# Fitting a minibinder to a MarR family regulator

The surface this binder covers is mostly helical, with hydrophobic side chains interspersed among polar and charged ones. It belongs to a MarR family winged helix-turn-helix transcriptional regulator from Aeromonas.

Target sequence: MSSFSNLQKLFNVLAVIREIQTDFPASALQCLTVVMQNEGITQVEVAARTNMPNSTCSRNMRVLSSRIGPNKTGMGLIEFLPDPNDYRFKTAWLTPKGVELRNKLQGLIDK

The 65-residue starting minibinder: MTEEEILEKYPDENYDLFKESLKYATALDAASEGNKKWSKFFRETKKDLKKLIKEIEKIQKEQAQ

Predicted starting complex, target first:
């Protein structure tokens, strides 16, 4: 009996993630995965679902975006749009690169 | 690859790989709540990794005697 066929699939998933960044932080990956499942989610709700402080979640989500700060490039996987009902809140969406990553991961898990 | 093959070949290198992989599988399982297929996949691989890590630790303890 092959007890561990899914383990190779996991290693393939992690290899795809490492192609984005070799030392992809696990906490940022948590946030990304929540956004992958829930496009349009607010940063506050991501923090709640991942059980992390709002400041920690904000930092992780900036790492996932196109810019961390002035002259600092992020991973380019998510983007923020203002909530149309309350501009004080930002909603998180996948970029085309983020969608491609989600599709690739989904394909590996489905096989 | 069988459990026996995994546990016999390079247990120290596999141990570090499995411990690191468990960290990510745990994070992904938690973050996949509400997605039945993703949650099942990461939960199963998390379980497999925990089993393999436990067996390697047993081997390492026996070798330290």

All structures and outcomes here come from computation, with nothing measured in a laboratory. Each round edits the parent sequence, meaning the best design so far, and is judged against it. Target residues are always called out as the target's; all others are the binder's.

## Helix 3 and its neighbors

W38, in helix 3, lies against target T33, L105, Q106 and I109 and hydrogen-bonds to that glutamine. Does W38M leave predicted binding intact?

No, it severely impairs predicted binding, and W38 stays. The variant cannot be placed reliably on the target. In these surroundings, methionine probably cannot replace the broad ring and its hydrogen bond.

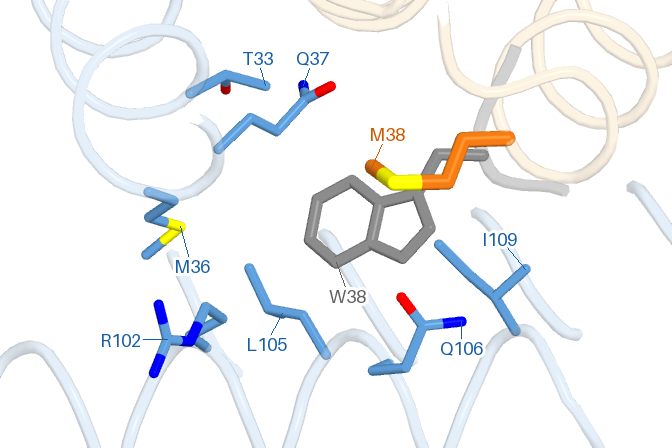
W38M, with the old side chain in gray, the new one in orange, and target residues including T33, L105, Q106 and I109 in blue. In every panel, a dashed line is a polar contact in that particular model; the description keeps to bonds found in a majority of the models.

I6 in helix 1 and D48 in helix 3 both touch target F4, while K37 in helix 3 forms a salt bridge with target D110. Which way does I6Q+K37H+D48W shift predicted affinity?

Downward, so the edits are dropped. Q6 only grazes target F4, H37 hydrogen-bonds to target D110, and W48 meets target S3. Losing hydrophobic contact and the salt bridge could both contribute.

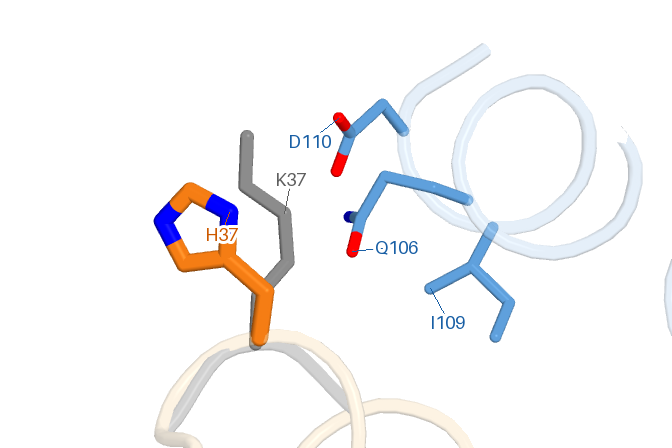
K37H beside target Q106, I109 and D110.

I6 touches target F4, A27 in helix 2 meets target Q30, and L49 in helix 3 rests on target L7. Does I6V+A27V+L49M improve modelled binding?

No, it stays about the same, and the parent sequence stands. Both valines keep the old contacts, V6 adds target L7, and M49 shifts to target L10. These swaps seem to exchange one adequate hydrophobic fit for another.

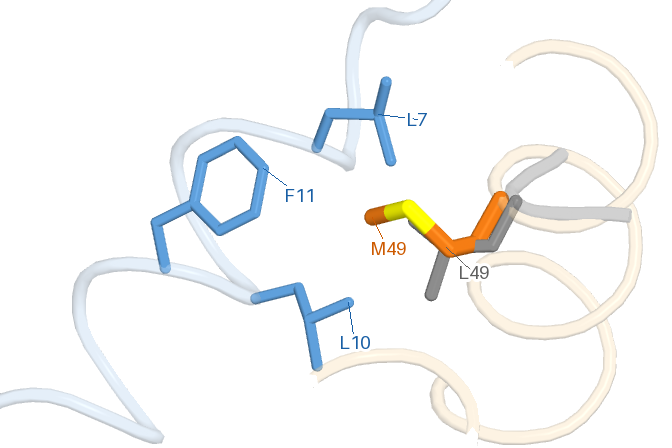
L49M near target L7, L10 and F11.

L28 in helix 2 contacts target L29 and T33, loop residue N35 hydrogen-bonds to target Q37, and F42 in helix 3 meets target L10 and I109. With L28G+N35D+F42L, would predicted binding get stronger?

No, it would weaken greatly, and the set is discarded. No dependable binding arrangement emerges. Lost hydrophobic bulk, a helix loosened by glycine and a new charge are all plausible causes.

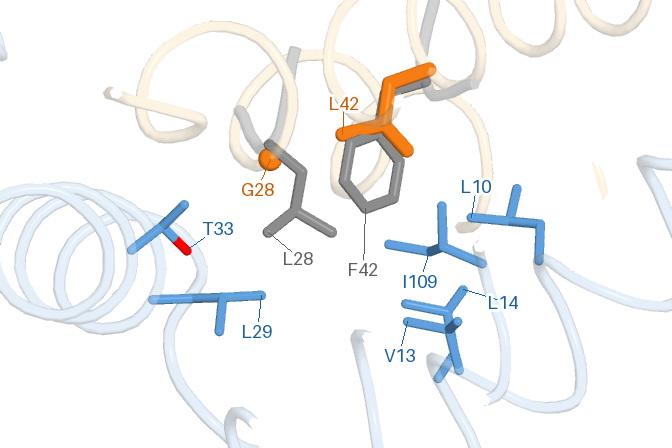
L28G+F42L laid onto the parent sequence's pose, near target L10, L29, T33 and I109.

Along helix 3, K37 pairs with target D110, E44 hydrogen-bonds to target N6, and T45 touches target N6 and L10. Does K37S+E44S+T45A preserve computed binding?

Yes, it is essentially untouched, though without a gain the edits are not kept. S37 hydrogen-bonds to target Q106, S44 retains the bond to target N6, and A45 still meets target L10. Small side chains apparently suffice in this combination.

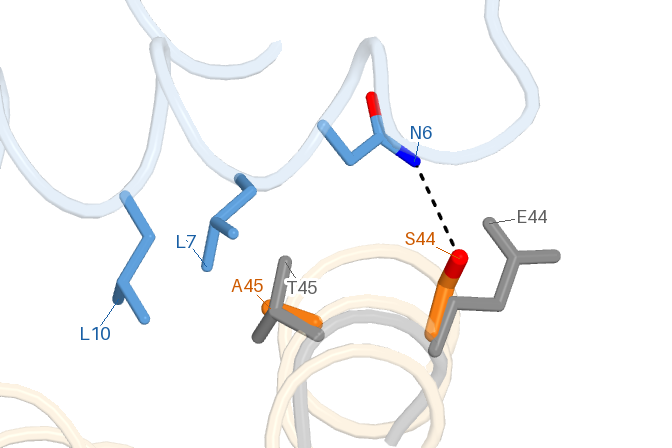
E44S+T45A beside target N6, L7 and L10.

## The patches around target F4 and I109

L52, farther along helix 3, leans on target F4. In which direction does L52Y move predicted affinity?

Upward, and L52Y enters the parent sequence. Y52 spans target S3, F4 and L7, although E44 loses its hydrogen bond to target N6. The larger aromatic ring likely covers this end of the target's helix more fully.

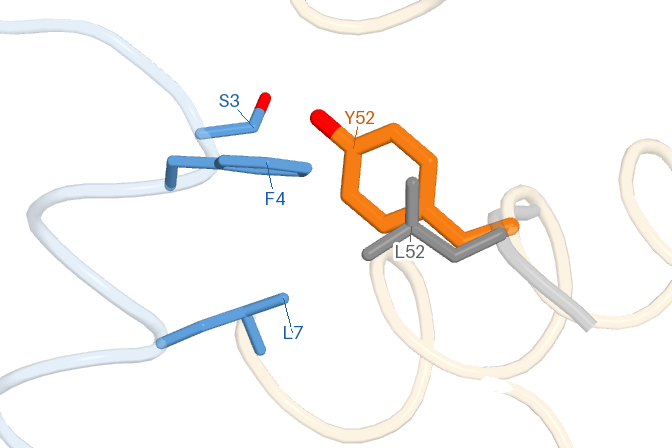
L52Y beside target S3, F4 and L7.

E3 in helix 1 touches target F4, A31 in helix 2 meets target Q30 and T33, and W38 reaches target T33, L105, Q106 and I109. Is E3V+A31W+W38L predicted to bind better?

No, it is predicted to bind far worse and is dropped. V3 has no lasting contact, L38 retains only target I109, and W31 spreads over target T33, Q37, L105 and I109, with a backbone hydrogen bond to that glutamine. N35 loses its hold on target Q37, so the new ring may disturb the loop.

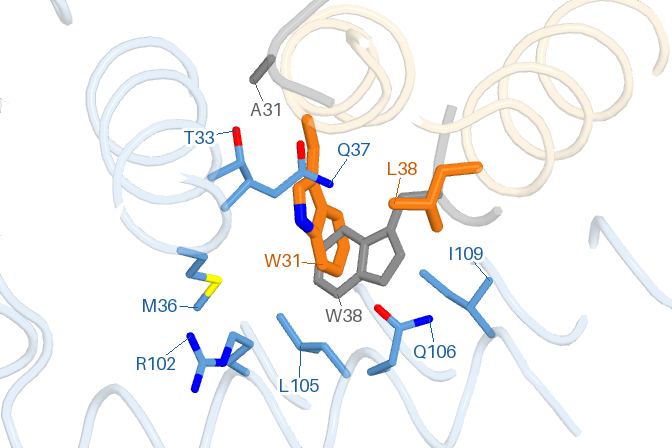
A31W+W38L among target T33, Q37, L105 and I109.

Y52 covers target S3, F4 and L7. If the binder carried Y52H, would modelled binding strengthen?

No, it would weaken, so tyrosine stays. H52 merely brushes target L7, and E3 loses target F4. A smaller, more polar ring seems less suited to this largely hydrophobic patch.

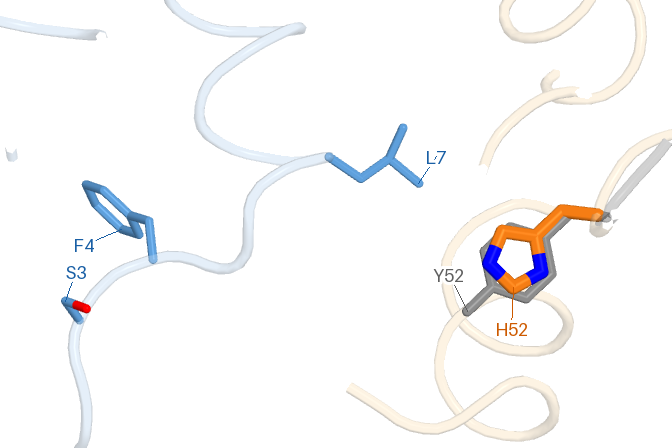
Y52H beside target S3, F4 and L7.

K37 makes its salt bridge with target D110. Does predicted binding survive K37F intact?

No, it suffers badly, and lysine stays. F37 lies against target I109 and D110, while N35 loses its hydrogen bond to target Q37. Phenylalanine offers the aspartate neither a charge nor a hydrogen bond, which probably outweighs the added hydrophobic contact.

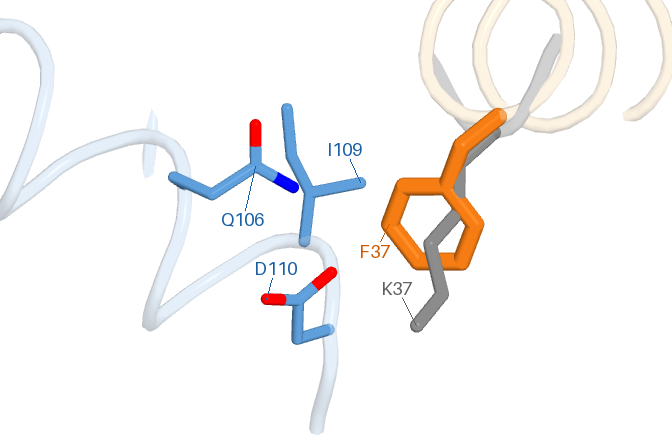
K37F beside target Q106, I109 and D110.

E3 and L7, both in binder helix 1, touch target F4, and K37 pairs with target D110. Where does E3V+L7E+K37V send computed affinity?

Down, leaving the parent sequence unchanged. V3 and E7 make no consistent contact, V37 skims target I109 and D110, and both I6 and Y52 lose target F4. The cost could arise at either patch or both.

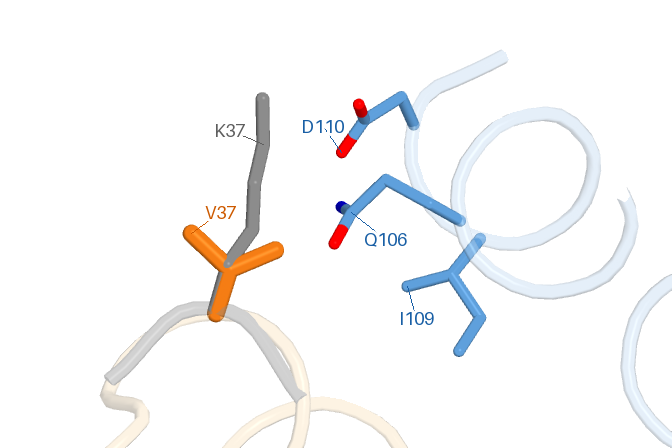
K37V beside target Q106, I109 and D110.

## Helix 2, the loop and the adjoining helix 3

A31 meets target Q30 and T33, N35 hydrogen-bonds to target Q37, and E44 now only grazes target N6. Does A31L+N35Y+E44H raise predicted affinity?

No, it lowers it, and the edits are dropped. L31 meets target R49 instead, and H44 has no stable partner. Y35 contacts target Q37 and R102 and hydrogen-bonds to the backbone of target M36. L28 and W38 both lose target T33, suggesting that added bulk displaces the existing fit.

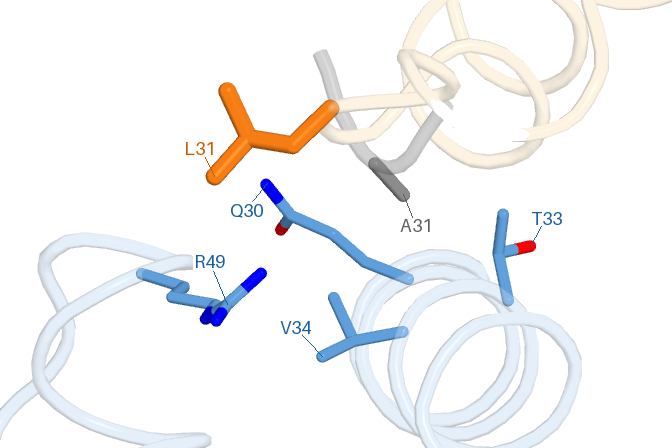
A31L near target Q30, T33, V34 and R49.

N35 bonds to target Q37, L49 rests on target L7, and Y52 covers target S3, F4 and L7. Would N35D+L49F+Y52I be expected to strengthen binding?

No, predicted binding weakens sharply, and none is kept. The placement is too uncertain for contacts to explain why. N35D also appears in an earlier set with this result, making it a suspect, but it is not tested alone.

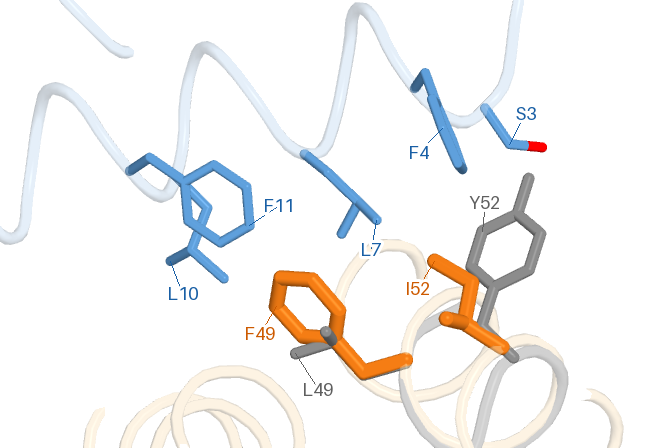
L49F+Y52I laid onto the parent sequence's pose, near target F4, L7, L10 and F11.

Binder L7 touches target F4, while E20 and A30 in helix 2 lightly brush target R18 and Q30, respectively. Does L7Q+E20L+A30R leave modelled binding intact?

No, it impairs it, and the parent sequence stands. L20 and R30 remain marginal, Q7 loses steady contact, and E3 and Y52 come away from target F4. As with the set containing L7E, a polar residue at position 7 may unsettle this cluster.

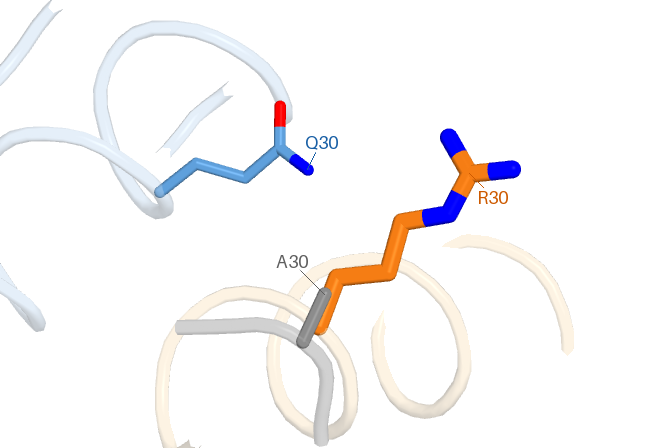
A30R beside target Q30.

A31 touches target Q30 and T33, K37 pairs with target D110, and W38 contacts target T33, L105, Q106 and I109. Which way does A31G+K37S+W38M shift predicted affinity?

Upward, and all three edits join the parent sequence. G31 lightly brushes target Q30, T33, V34 and Q37. S37 hydrogen-bonds to target Q106 and D110, and M38 rests against target Q106 and I109. In helix 2, A25, A27 and L28 gain target L10, A26 and I17, respectively, though L28 loses target T33.

W38M alone is very damaging in the starting design, so its effect depends on context. Shrinking these neighbors together may let helix 2 settle closer, but no single edit can take the credit.

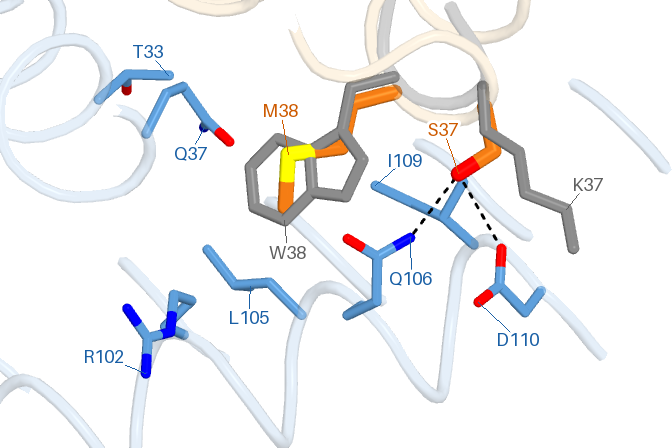
K37S+W38M among target T33, Q106, I109 and D110.

I6 touches target F4, S37 bonds to target Q106 and D110, and M38 meets target Q106 and I109. Does I6R+S37E+M38A improve computed binding?

No, it becomes far worse, and the set is discarded. R6 makes no lasting contact, E37 puts a negative charge near target D110, and A38 scarcely reaches target I109. Repulsion and lost hydrophobic contact are both likely contributors.

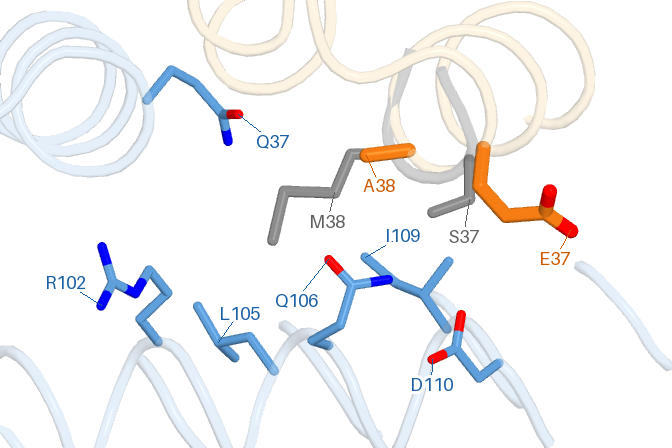
S37E+M38A among target L105, Q106, I109 and D110.

E8 in helix 1 and N14 in helix 2 have no regular target partners, while T45 touches target N6 and L10. If the binder carried E8R+N14L+T45A, would predicted binding get stronger?

Yes, it would, and all three are kept. R8 and L14 remain off the interface, and A45 only grazes target L7 and L10. The contacts do not explain the gain. All three new residues favor helices, so an effect on the binder's own fold is possible.

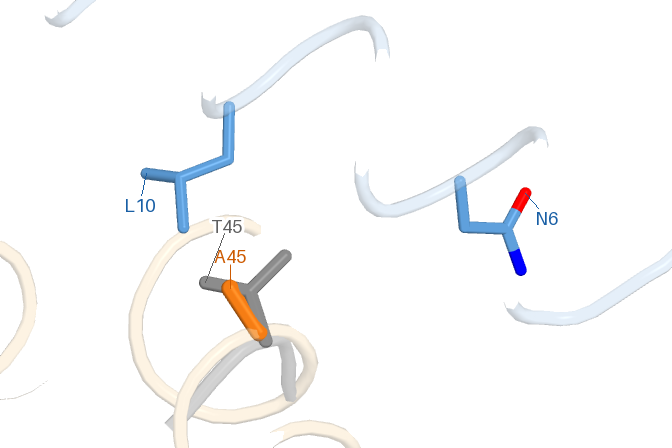
T45A beside target N6 and L10.

## The whole interface

The best design carries E8R+N14L+A31G+K37S+W38M+T45A+L52Y. Its interface is modelled with confidence, and it is predicted to bind far better than the starting design.

Its sequence: MTEEEILRKYPDELYDLFKESLKYATALDAGSEGNKSMSKFFREAKKDLKKYIKEIEKIQKEQAQ

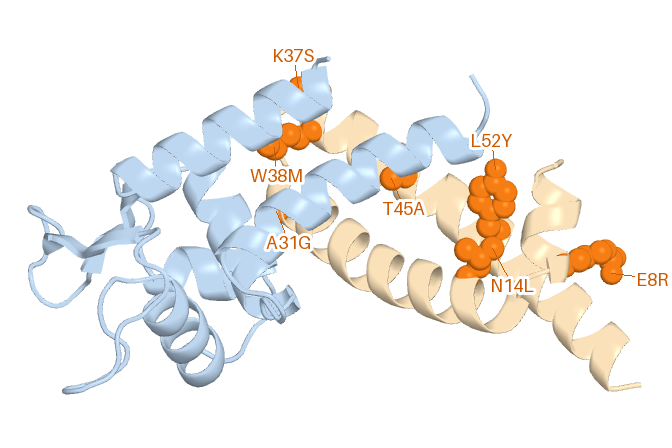
The final complex, with the target in pale blue, the binder in pale orange, and side chains that differ from the start as orange spheres.

The predictions favor a hydrophobic center. F18, Y24, L28, F41, F42 and L49 together cover target L7, L10, F11, V13, L14, I17, L29 and I109, although none of these binder positions is tested alone. Around target F4, they favor tyrosine at 52, the only improvement traced to a single edit, supported by E3 and the hydrophobic I6 and L7.

Near target Q106 and D110, they favor a hydrogen-bond donor at 37 and a substantial hydrophobic side chain at 38. K37 and W38 serve alongside A31, but S37 and M38 alongside G31 fare better. N35 supplies a neutral amide that bonds to target Q37 and Q106.

The predictions argue against phenylalanine at 37, histidine at 52, and W38M without its accompanying edits. Less directly, because the evidence comes from combined edits, they also disfavor an acid facing target D110, bulk at 31, replacing N35, stripping the side chain from 28 or 38, and polar residues at 6 or 7.